The target is lysozyme from an unclassified member of the Caudoviricetes.

Target sequence: MKSGMNSEGLEVSGLDYFKQRVSDAFRIEKGSIPTARAYGSRLGELVDRNVDEDFQMSVYERILEAFEEPENDLLDGKLKTVSISTEGNKTLISVRCVFNGQDVELKGLTYE

Starting nanobody, numbered sequentially along the chain: QVQLQESGGGLVAAGGSLRLSCAASGNTISNYDIGWYRQAPGKERELVASITRNGVPIYADSVKGRFTISRDNAKNTVYLAMASLKPEDTAVYYCAAVYSDPGDISLYFEGAYDYWGQGTQVTVSS

Predicted structure:
Amino acid sequence: MKSGMNSEGLEVSGLDYFKQRVSDAFRIEKGSIPTARAYGSRLGELVDRNVDEDFQMSVYERILEAFEEPENDLLDGKLKTVSISTEGNKTLISVRCVFNGQDVELKGLTYE
Amino acid sequence: QVQLQESGGGLVAAGGSLRLSCAASGNTISNYDIGWYRQAPGKERELVASITRNGVPIYADSVKGRFTISRDNAKNTVYLAMASLKPEDTAVYYCAAVYSDPGDISLYFEGAYDYWGQGTQVTVSS
């Protein structure tokens, strides 16, 4: 079972660690870490975009890219769906995937 | 429970047009989102366009403005009209279906589709 450390220095493993790996890979801009230029995603490029069908396709492509990037360490999850919703002035991205044979929803990937 | 059959592929000159059909049998497609995928030699299969059960189309950037997806639930068929074809569009084109809930506005990744057609070859000559 893969494991790591959360922001409080505590060990996390299994599903909680997978969720942390996804959150970190989505939050960090691809190319922004000089010694790990492939790590991260291009989701930050979508900040302040209108939420329409073009936006949804853009989110889809960037999530797929992030999961396919071996340096992100997400290959133990299999993507299923992405949904986009709005709460107030925030855009919420929800991703459903399969991890360890279980359906998992990753909610609250927020962009303002 | 749903069987999908693609047709309409063939050889066409660059700049030309084709219309692909995805005919379904065994069940109605009215409750399904339908996607068109393509796979060029040596490449991974990629989404081209999808259409929700309510008829909302979504297109990959590489085909936007050139391709049009549509559905006719009465004929149990989904179409992909392809215009301004380029050699880069050469691929086997597959249609795929996934059950969707009426209020669900999700876009589905390849692994979510339960039913796939056998594919139809599109070849665009330069």

All structures and outcomes described here are computed predictions; none was measured.

G111W is predicted to be strongly unfavorable for binding to lysozyme. In the starting design, the backbone of CDR3 residue Gly111 hydrogen-bonds to target Lys80. Tryptophan lies against target Lys78 and Leu79 but gives up that bond, and CDR2 residues Val56 and Ile58 lose contact with target Glu53. These distant losses suggest that the bulky indole shifts the nanobody on its site. The starting design remains the parent, the best design so far and the basis of the next variant.

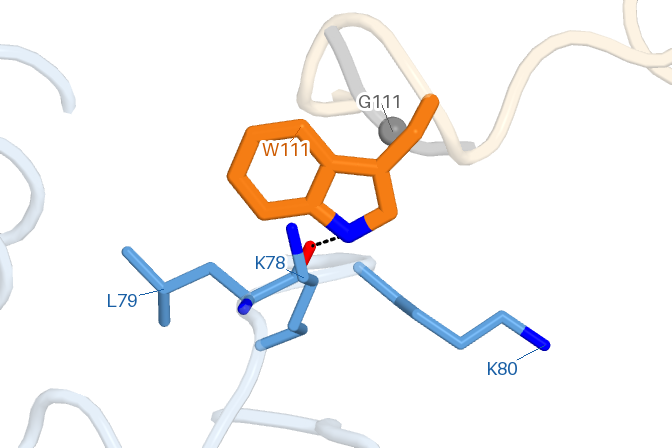
G111W beside target Lys78, Leu79 and Lys80, with the old side chain gray, the new one orange and target residues blue. Each close-up shows one of several predicted models, with close polar atoms joined by dashes; the discussion ignores those that don't recur across predictions.

The variant I58V/S106G/Y108W/F109L is predicted to be a much worse binder. In the parent, CDR3 residue Phe109 rests against target Tyr60, Ile63 and Leu64 on a helix and Leu79 through Val82 on a strand. Binder Ser106 hydrogen-bonds to target Ser83, binder Tyr108 meets target Thr81, and binder Ile58 touches target Glu53, Gln56 and Met57. The variant cannot be placed reliably. Leucine may underfill the phenylalanine site, but no single replacement can be blamed. The parent is kept.

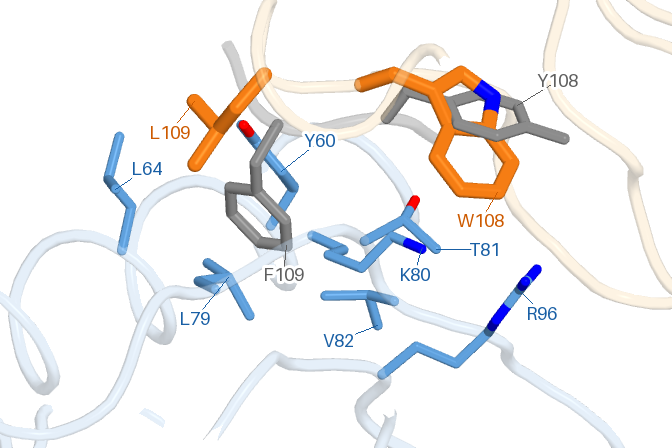
F109L and Y108W, with target residues including Tyr60, Leu64, Thr81 and Arg96.

When L107I is put into CDR3, predicted affinity for the target holds. Binder Leu107 contacts target Gln56, Tyr60 and Val82. Isoleucine keeps the first two, exchanges packing against Val82 for target Val59 and Ile84, and preserves the main-chain hydrogen bond with Val82. This largely hydrophobic site appears to accept either branching pattern. With no advantage, the replacement is not carried forward.

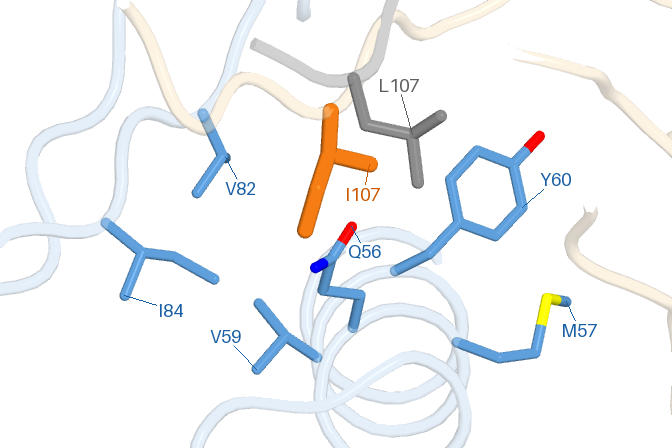
L107I among target Gln56, Val59, Tyr60, Val82 and Ile84.

The D104S/I105P/Y108G/F109Y replacements severely compromise predicted affinity. In the parent CDR3, Asp104 and Ile105 only graze the target, whereas Tyr108 leans on target Thr81 and Phe109 spans the helix and strand. No dependable binding mode emerges for the variant. A tyrosine hydroxyl could be costly near target Ile63 and Leu64, and proline and glycine could reshape the loop, but these effects are not separated. None of the changes is retained.

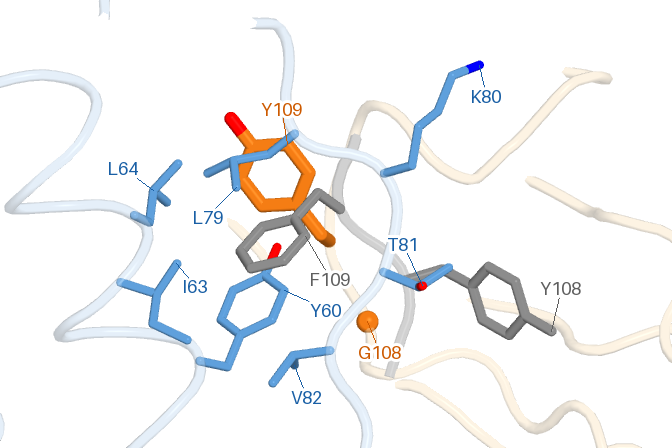
F109Y and Y108G laid onto the parent's pose, near target Tyr60, Ile63, Leu64 and Thr81.

P57D, in CDR2, has essentially no predicted effect on binding. Binder Pro57 brushes target Glu53, while aspartate finds no lasting partner. Binder Val56 and Ile58 disengage from Glu53, and binder Ser106 loses its hydrogen bond to target Ser83, but the backbone of binder Tyr108 gains one to target Tyr60. The changes may offset each other, or the lost contacts may contribute little. The parent keeps proline.

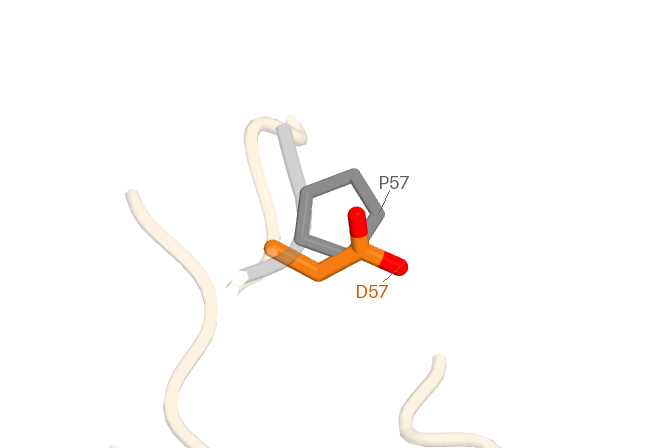
P57D, with no target residue close enough to be drawn.

The variant I58L is predicted to be a better binder. In CDR2, Ile58 touches Glu53, Gln56 and Met57 of the target helix, whereas leucine settles on Met57 alone. A shorter contact list does not by itself explain the gain. One possibility is that leucine, which branches farther from the backbone, fits the flexible, nonpolar methionine more comfortably. This variant becomes the parent.

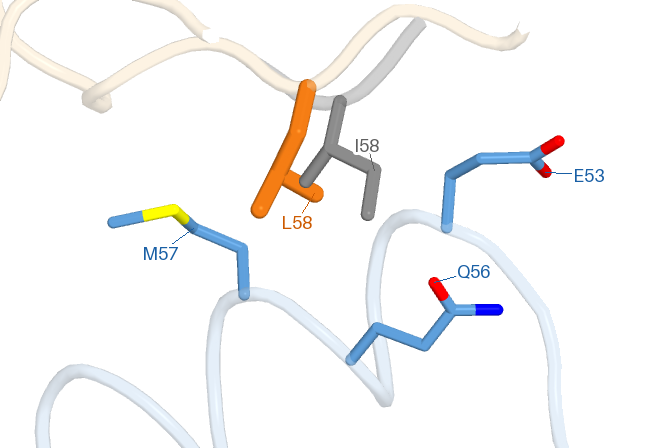
I58L beside target Glu53, Gln56 and Met57.

When L107S is introduced, predicted affinity falls sharply. The parent's Leu107 lies against target Gln56, Tyr60 and Val82, and with serine the nanobody has no well-defined position on the target. Serine could in principle make the same main-chain bond to Val82, but it is small and polar. Given the tolerance for isoleucine, the likely requirement is a sizeable hydrophobic side chain. Leucine stays.

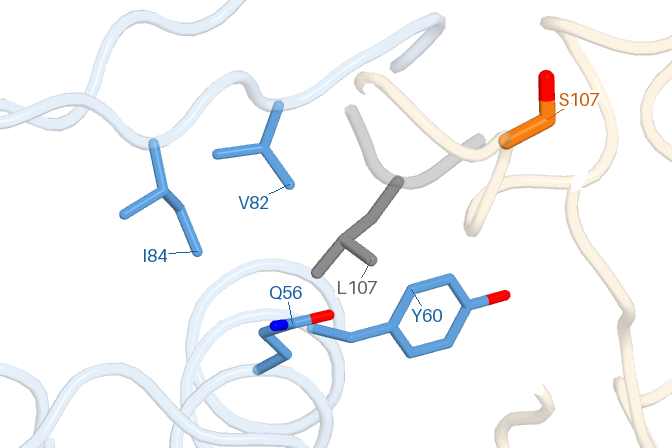
L107S laid onto the parent's pose, with target Gln56, Tyr60, Val82 and Ile84.

Y59W/I105Y/S106N/Y108V is computed to be highly unfavorable for binding. In the current parent, Ile105 contacts target Gln56 and pairs its backbone with that of target Ile84. Binder Ser106 hydrogen-bonds to target Ser83, binder Tyr108 meets target Thr81, and CDR2 residue Tyr59 only skims target Met57. The variant's placement is too uncertain to assign contacts. Three simultaneous changes along the target strand may disturb its pairing with CDR3, although the tryptophan could also contribute. The parent is unchanged.

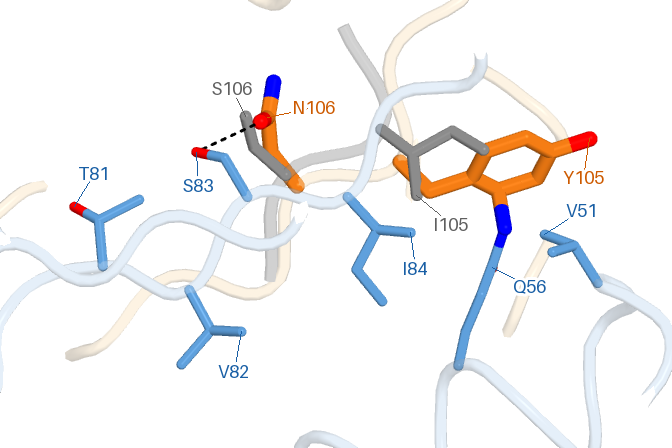
I105Y and S106N, with target Val51, Gln56 and Thr81 through Ile84.

The variant P57T/D101E/S106V/G111S is expected to be a better binder. Binder Asp101 has no stable partner, but the longer glutamate forms a salt bridge with target Arg96. Binder Val106 trades the serine's hydrogen bond to target Ser83 for packing against target Thr81, and valine generally suits an extended backbone. Binder Gly111 makes only glancing contact in this parent, whereas Ser111 hydrogen-bonds to the backbone of target Leu79 and, through its own backbone, to target Lys80. In CDR2, Thr57 remains as marginal to target Glu53 as proline.

Elsewhere, binder Tyr59 gains a backbone hydrogen bond to target Glu53, and binder Asp104 comes against target Ser85. The added polar contacts plausibly help, though no replacement is tested alone. All four pass into the new parent.

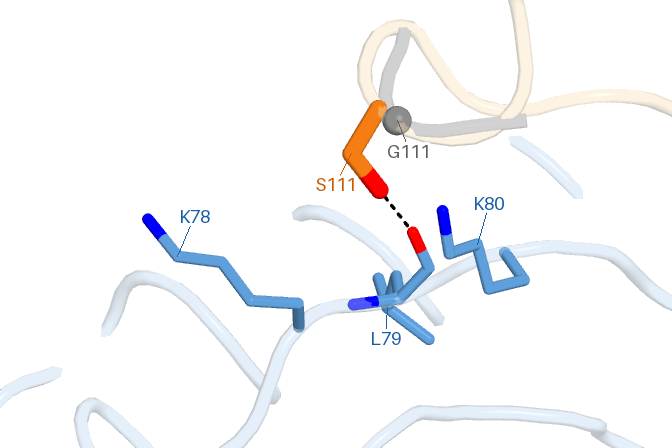
G111S beside target Lys78, Leu79 and Lys80.

The L58W/Y59R/L107P/F109L replacements greatly weaken modelled affinity. They alter both the CDR2 residues facing target Glu53, Gln56 and Met57 and the two CDR3 side chains that share target Tyr60. No credible complex is obtained. Proline lacks an amide hydrogen and may disrupt the main-chain pairing of binder position 107 with target Val82, while tryptophan may crowd the helix, but the cause is not isolated. The parent is retained.

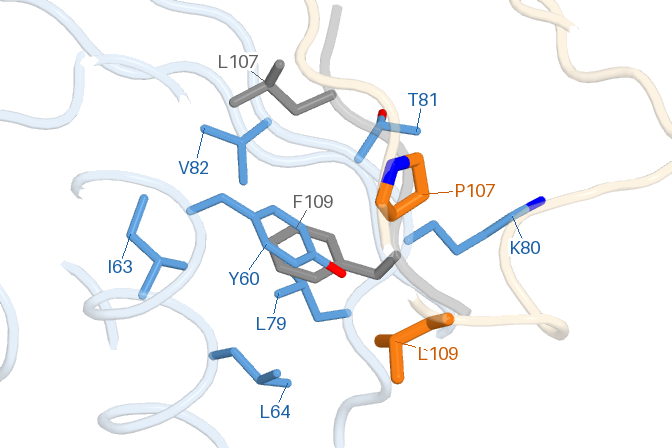
F109L and L107P, with target Tyr60, Ile63, Leu64 and Leu79 through Val82.

When T57P/P102S/L107I/S111G is put into the binder, predicted affinity falls. Binder position 57 still only brushes target Glu53, and position 102 has no persistent contact with either side chain. Binder Ile107 keeps target Gln56 and Tyr60 and the backbone bond to Val82, while its packing moves from Val82 to Val59. Binder Gly111 retains the bond to target Lys80 but loses the one to Leu79. Since L107I alone is neutral in the starting design, the missing serine hydroxyl is a reasonable but unproven suspect. The variant is set aside.

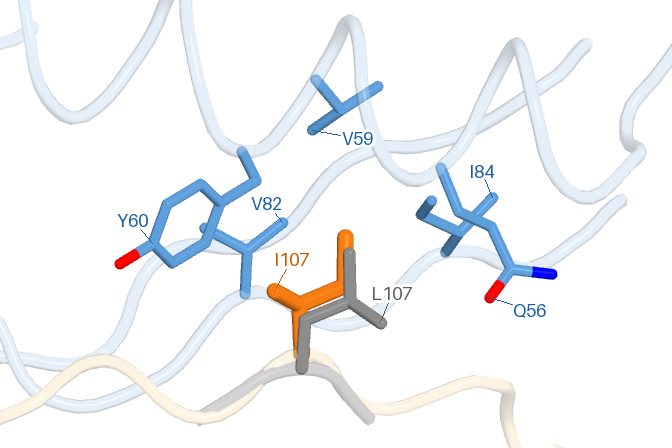
L107I with target Gln56, Val59, Tyr60, Val82 and Ile84.

T52N has no appreciable effect on computed binding. Neither threonine nor asparagine at this CDR2 position steadily engages the target, which probably explains why the polar exchange is tolerated. Framework Glu44 of the binder comes near the like-charged target Glu68 without an evident net penalty. The parent keeps Thr52.

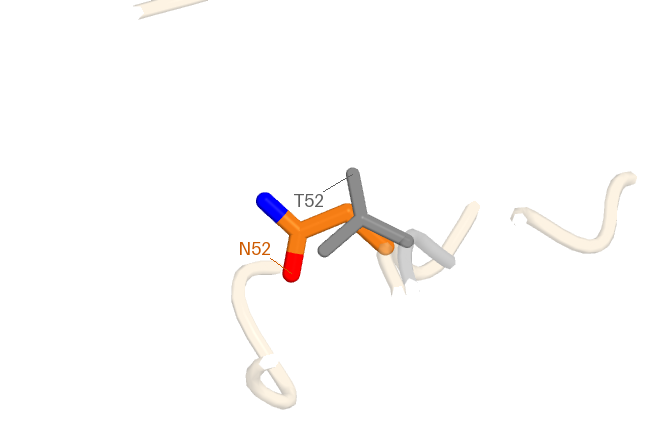
T52N, with no target residue near enough to be shown.

The variant Y59G/L107H/Y108N/S111P is predicted to be a far poorer binder. In the parent, Tyr59 bonds through its backbone to target Glu53, while Leu107, Tyr108 and Ser111 line the target strand from Val82 to Leu79. The variant's orientation is unresolved, so its contacts are unknown. Histidine brings polarity to a hydrophobic site, and proline removes the serine's hydroxyl and amide hydrogen; either could contribute, as could the loss of both tyrosines. No change is adopted.

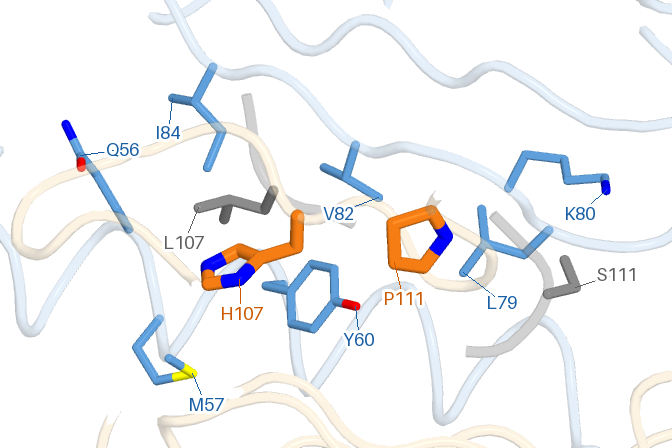
L107H and S111P, with target residues including Tyr60, Leu79, Lys80 and Val82.

When A112L is placed in CDR3, expected affinity drops steeply. The parent's Ala112 sits against target Lys80, and the leucine variant finds no convincing binding position. Both side chains are nonpolar, so size is the likelier problem: there may be room for a methyl group and little more, either against the target or within the loop. Alanine is kept.

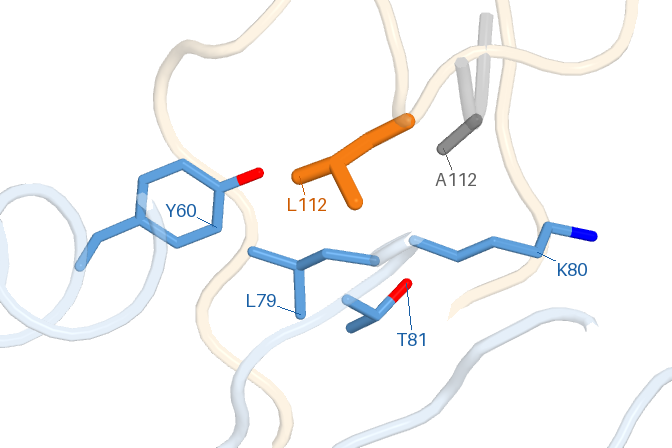
A112L beside target Tyr60, Leu79, Lys80 and Thr81.

The L107R/Y108S/F109E/S111Y replacements heavily compromise predicted affinity. Charged residues take the places of binder Leu107 and Phe109, which cover the hydrophobic surface around target Tyr60 and Val82. The binder also loses the ring that rests on target Thr81 and acquires a large one beside target Leu79. No trustworthy arrangement results, consistent with the cost of burying charges and with the earlier response to bulk at binder position 111. The parent stands.

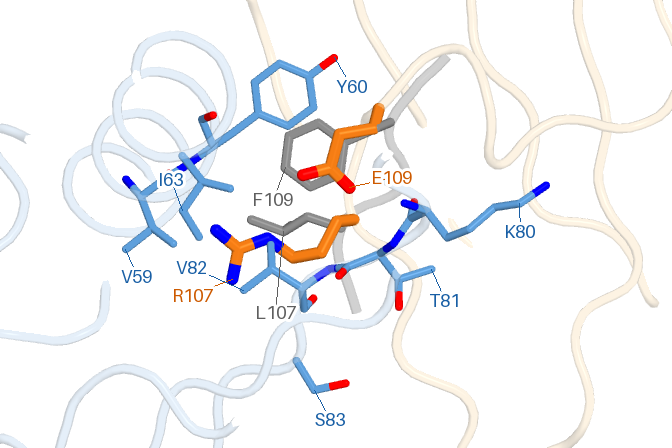
F109E and L107R laid onto the parent's pose, near target Val59, Tyr60, Ile63 and Val82.

E101Y/D104Y/Y108L/F109I is predicted to be very unfavorable for binding. Tyrosine cannot reproduce the salt bridge from binder Glu101 to target Arg96, and it is much larger than binder Asp104, which adjoins target Ser85. The other replacements remove the aromatic rings lying against target Thr81 and the neighboring hydrophobic surface. Isoleucine may cover that surface less well than phenylalanine, but the modelled complex is too uncertain to show which change matters. The parent is kept.

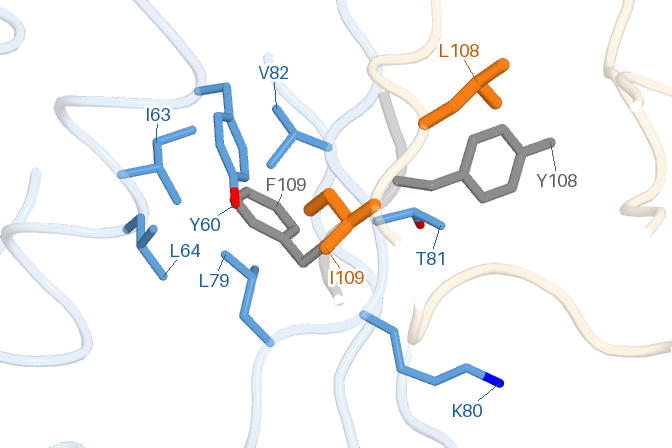
F109I and Y108L, with target Tyr60, Ile63, Leu64 and Leu79 through Val82.

The best design overall carries P57T/I58L/D101E/S106V/G111S. It is predicted to bind far better than the starting nanobody, with a confidently modelled interface.

Final sequence: QVQLQESGGGLVAAGGSLRLSCAASGNTISNYDIGWYRQAPGKERELVASITRNGVTLYADSVKGRFTISRDNAKNTVYLAMASLKPEDTAVYYCAAVYSEPGDIVLYFESAYDYWGQGTQVTVSS

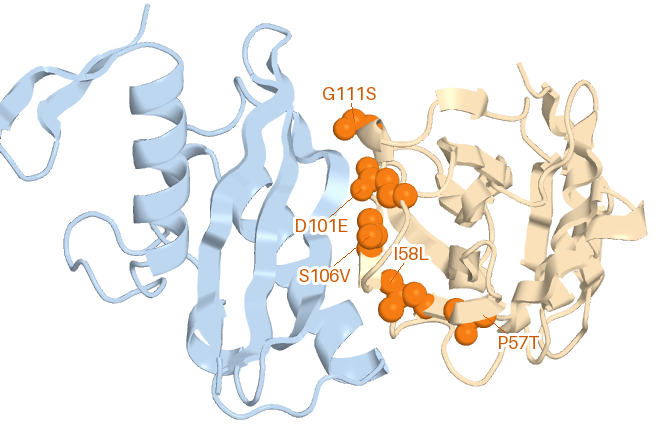
The final complex, with the target pale blue, the binder pale orange and side chains that differ from the start as orange spheres.

The predictions favor a CDR3 that runs along the target strand, with binder Ile105, Leu107 and Phe109 making main-chain hydrogen bonds to target Ile84, Val82 and Lys80, respectively. Binder position 107 suits leucine or isoleucine. Phenylalanine is the supported choice at 109, where it reaches target Tyr60, Ile63 and Leu64, although alternatives appear only in combined variants. Small residues are favored nearby, with serine at binder position 111 bonding to target Leu79 and Lys80, and alanine at 112.

On the target helix, the predictions prefer leucine over isoleucine at binder position 58, against target Met57. The framework adds Leu47 against target Met57 and Tyr60, and Lys64 in a salt bridge with target Asp54. Binder Glu101, reaching target Arg96, and Val106, on target Thr81, are favored as a set with Thr57 and Ser111. The clearest things to avoid in the binder are a small polar residue at 107 and bulk at 111 or 112. Combinations that put charge at 107 and 109, or proline into the strand-pairing segment, are also disfavored.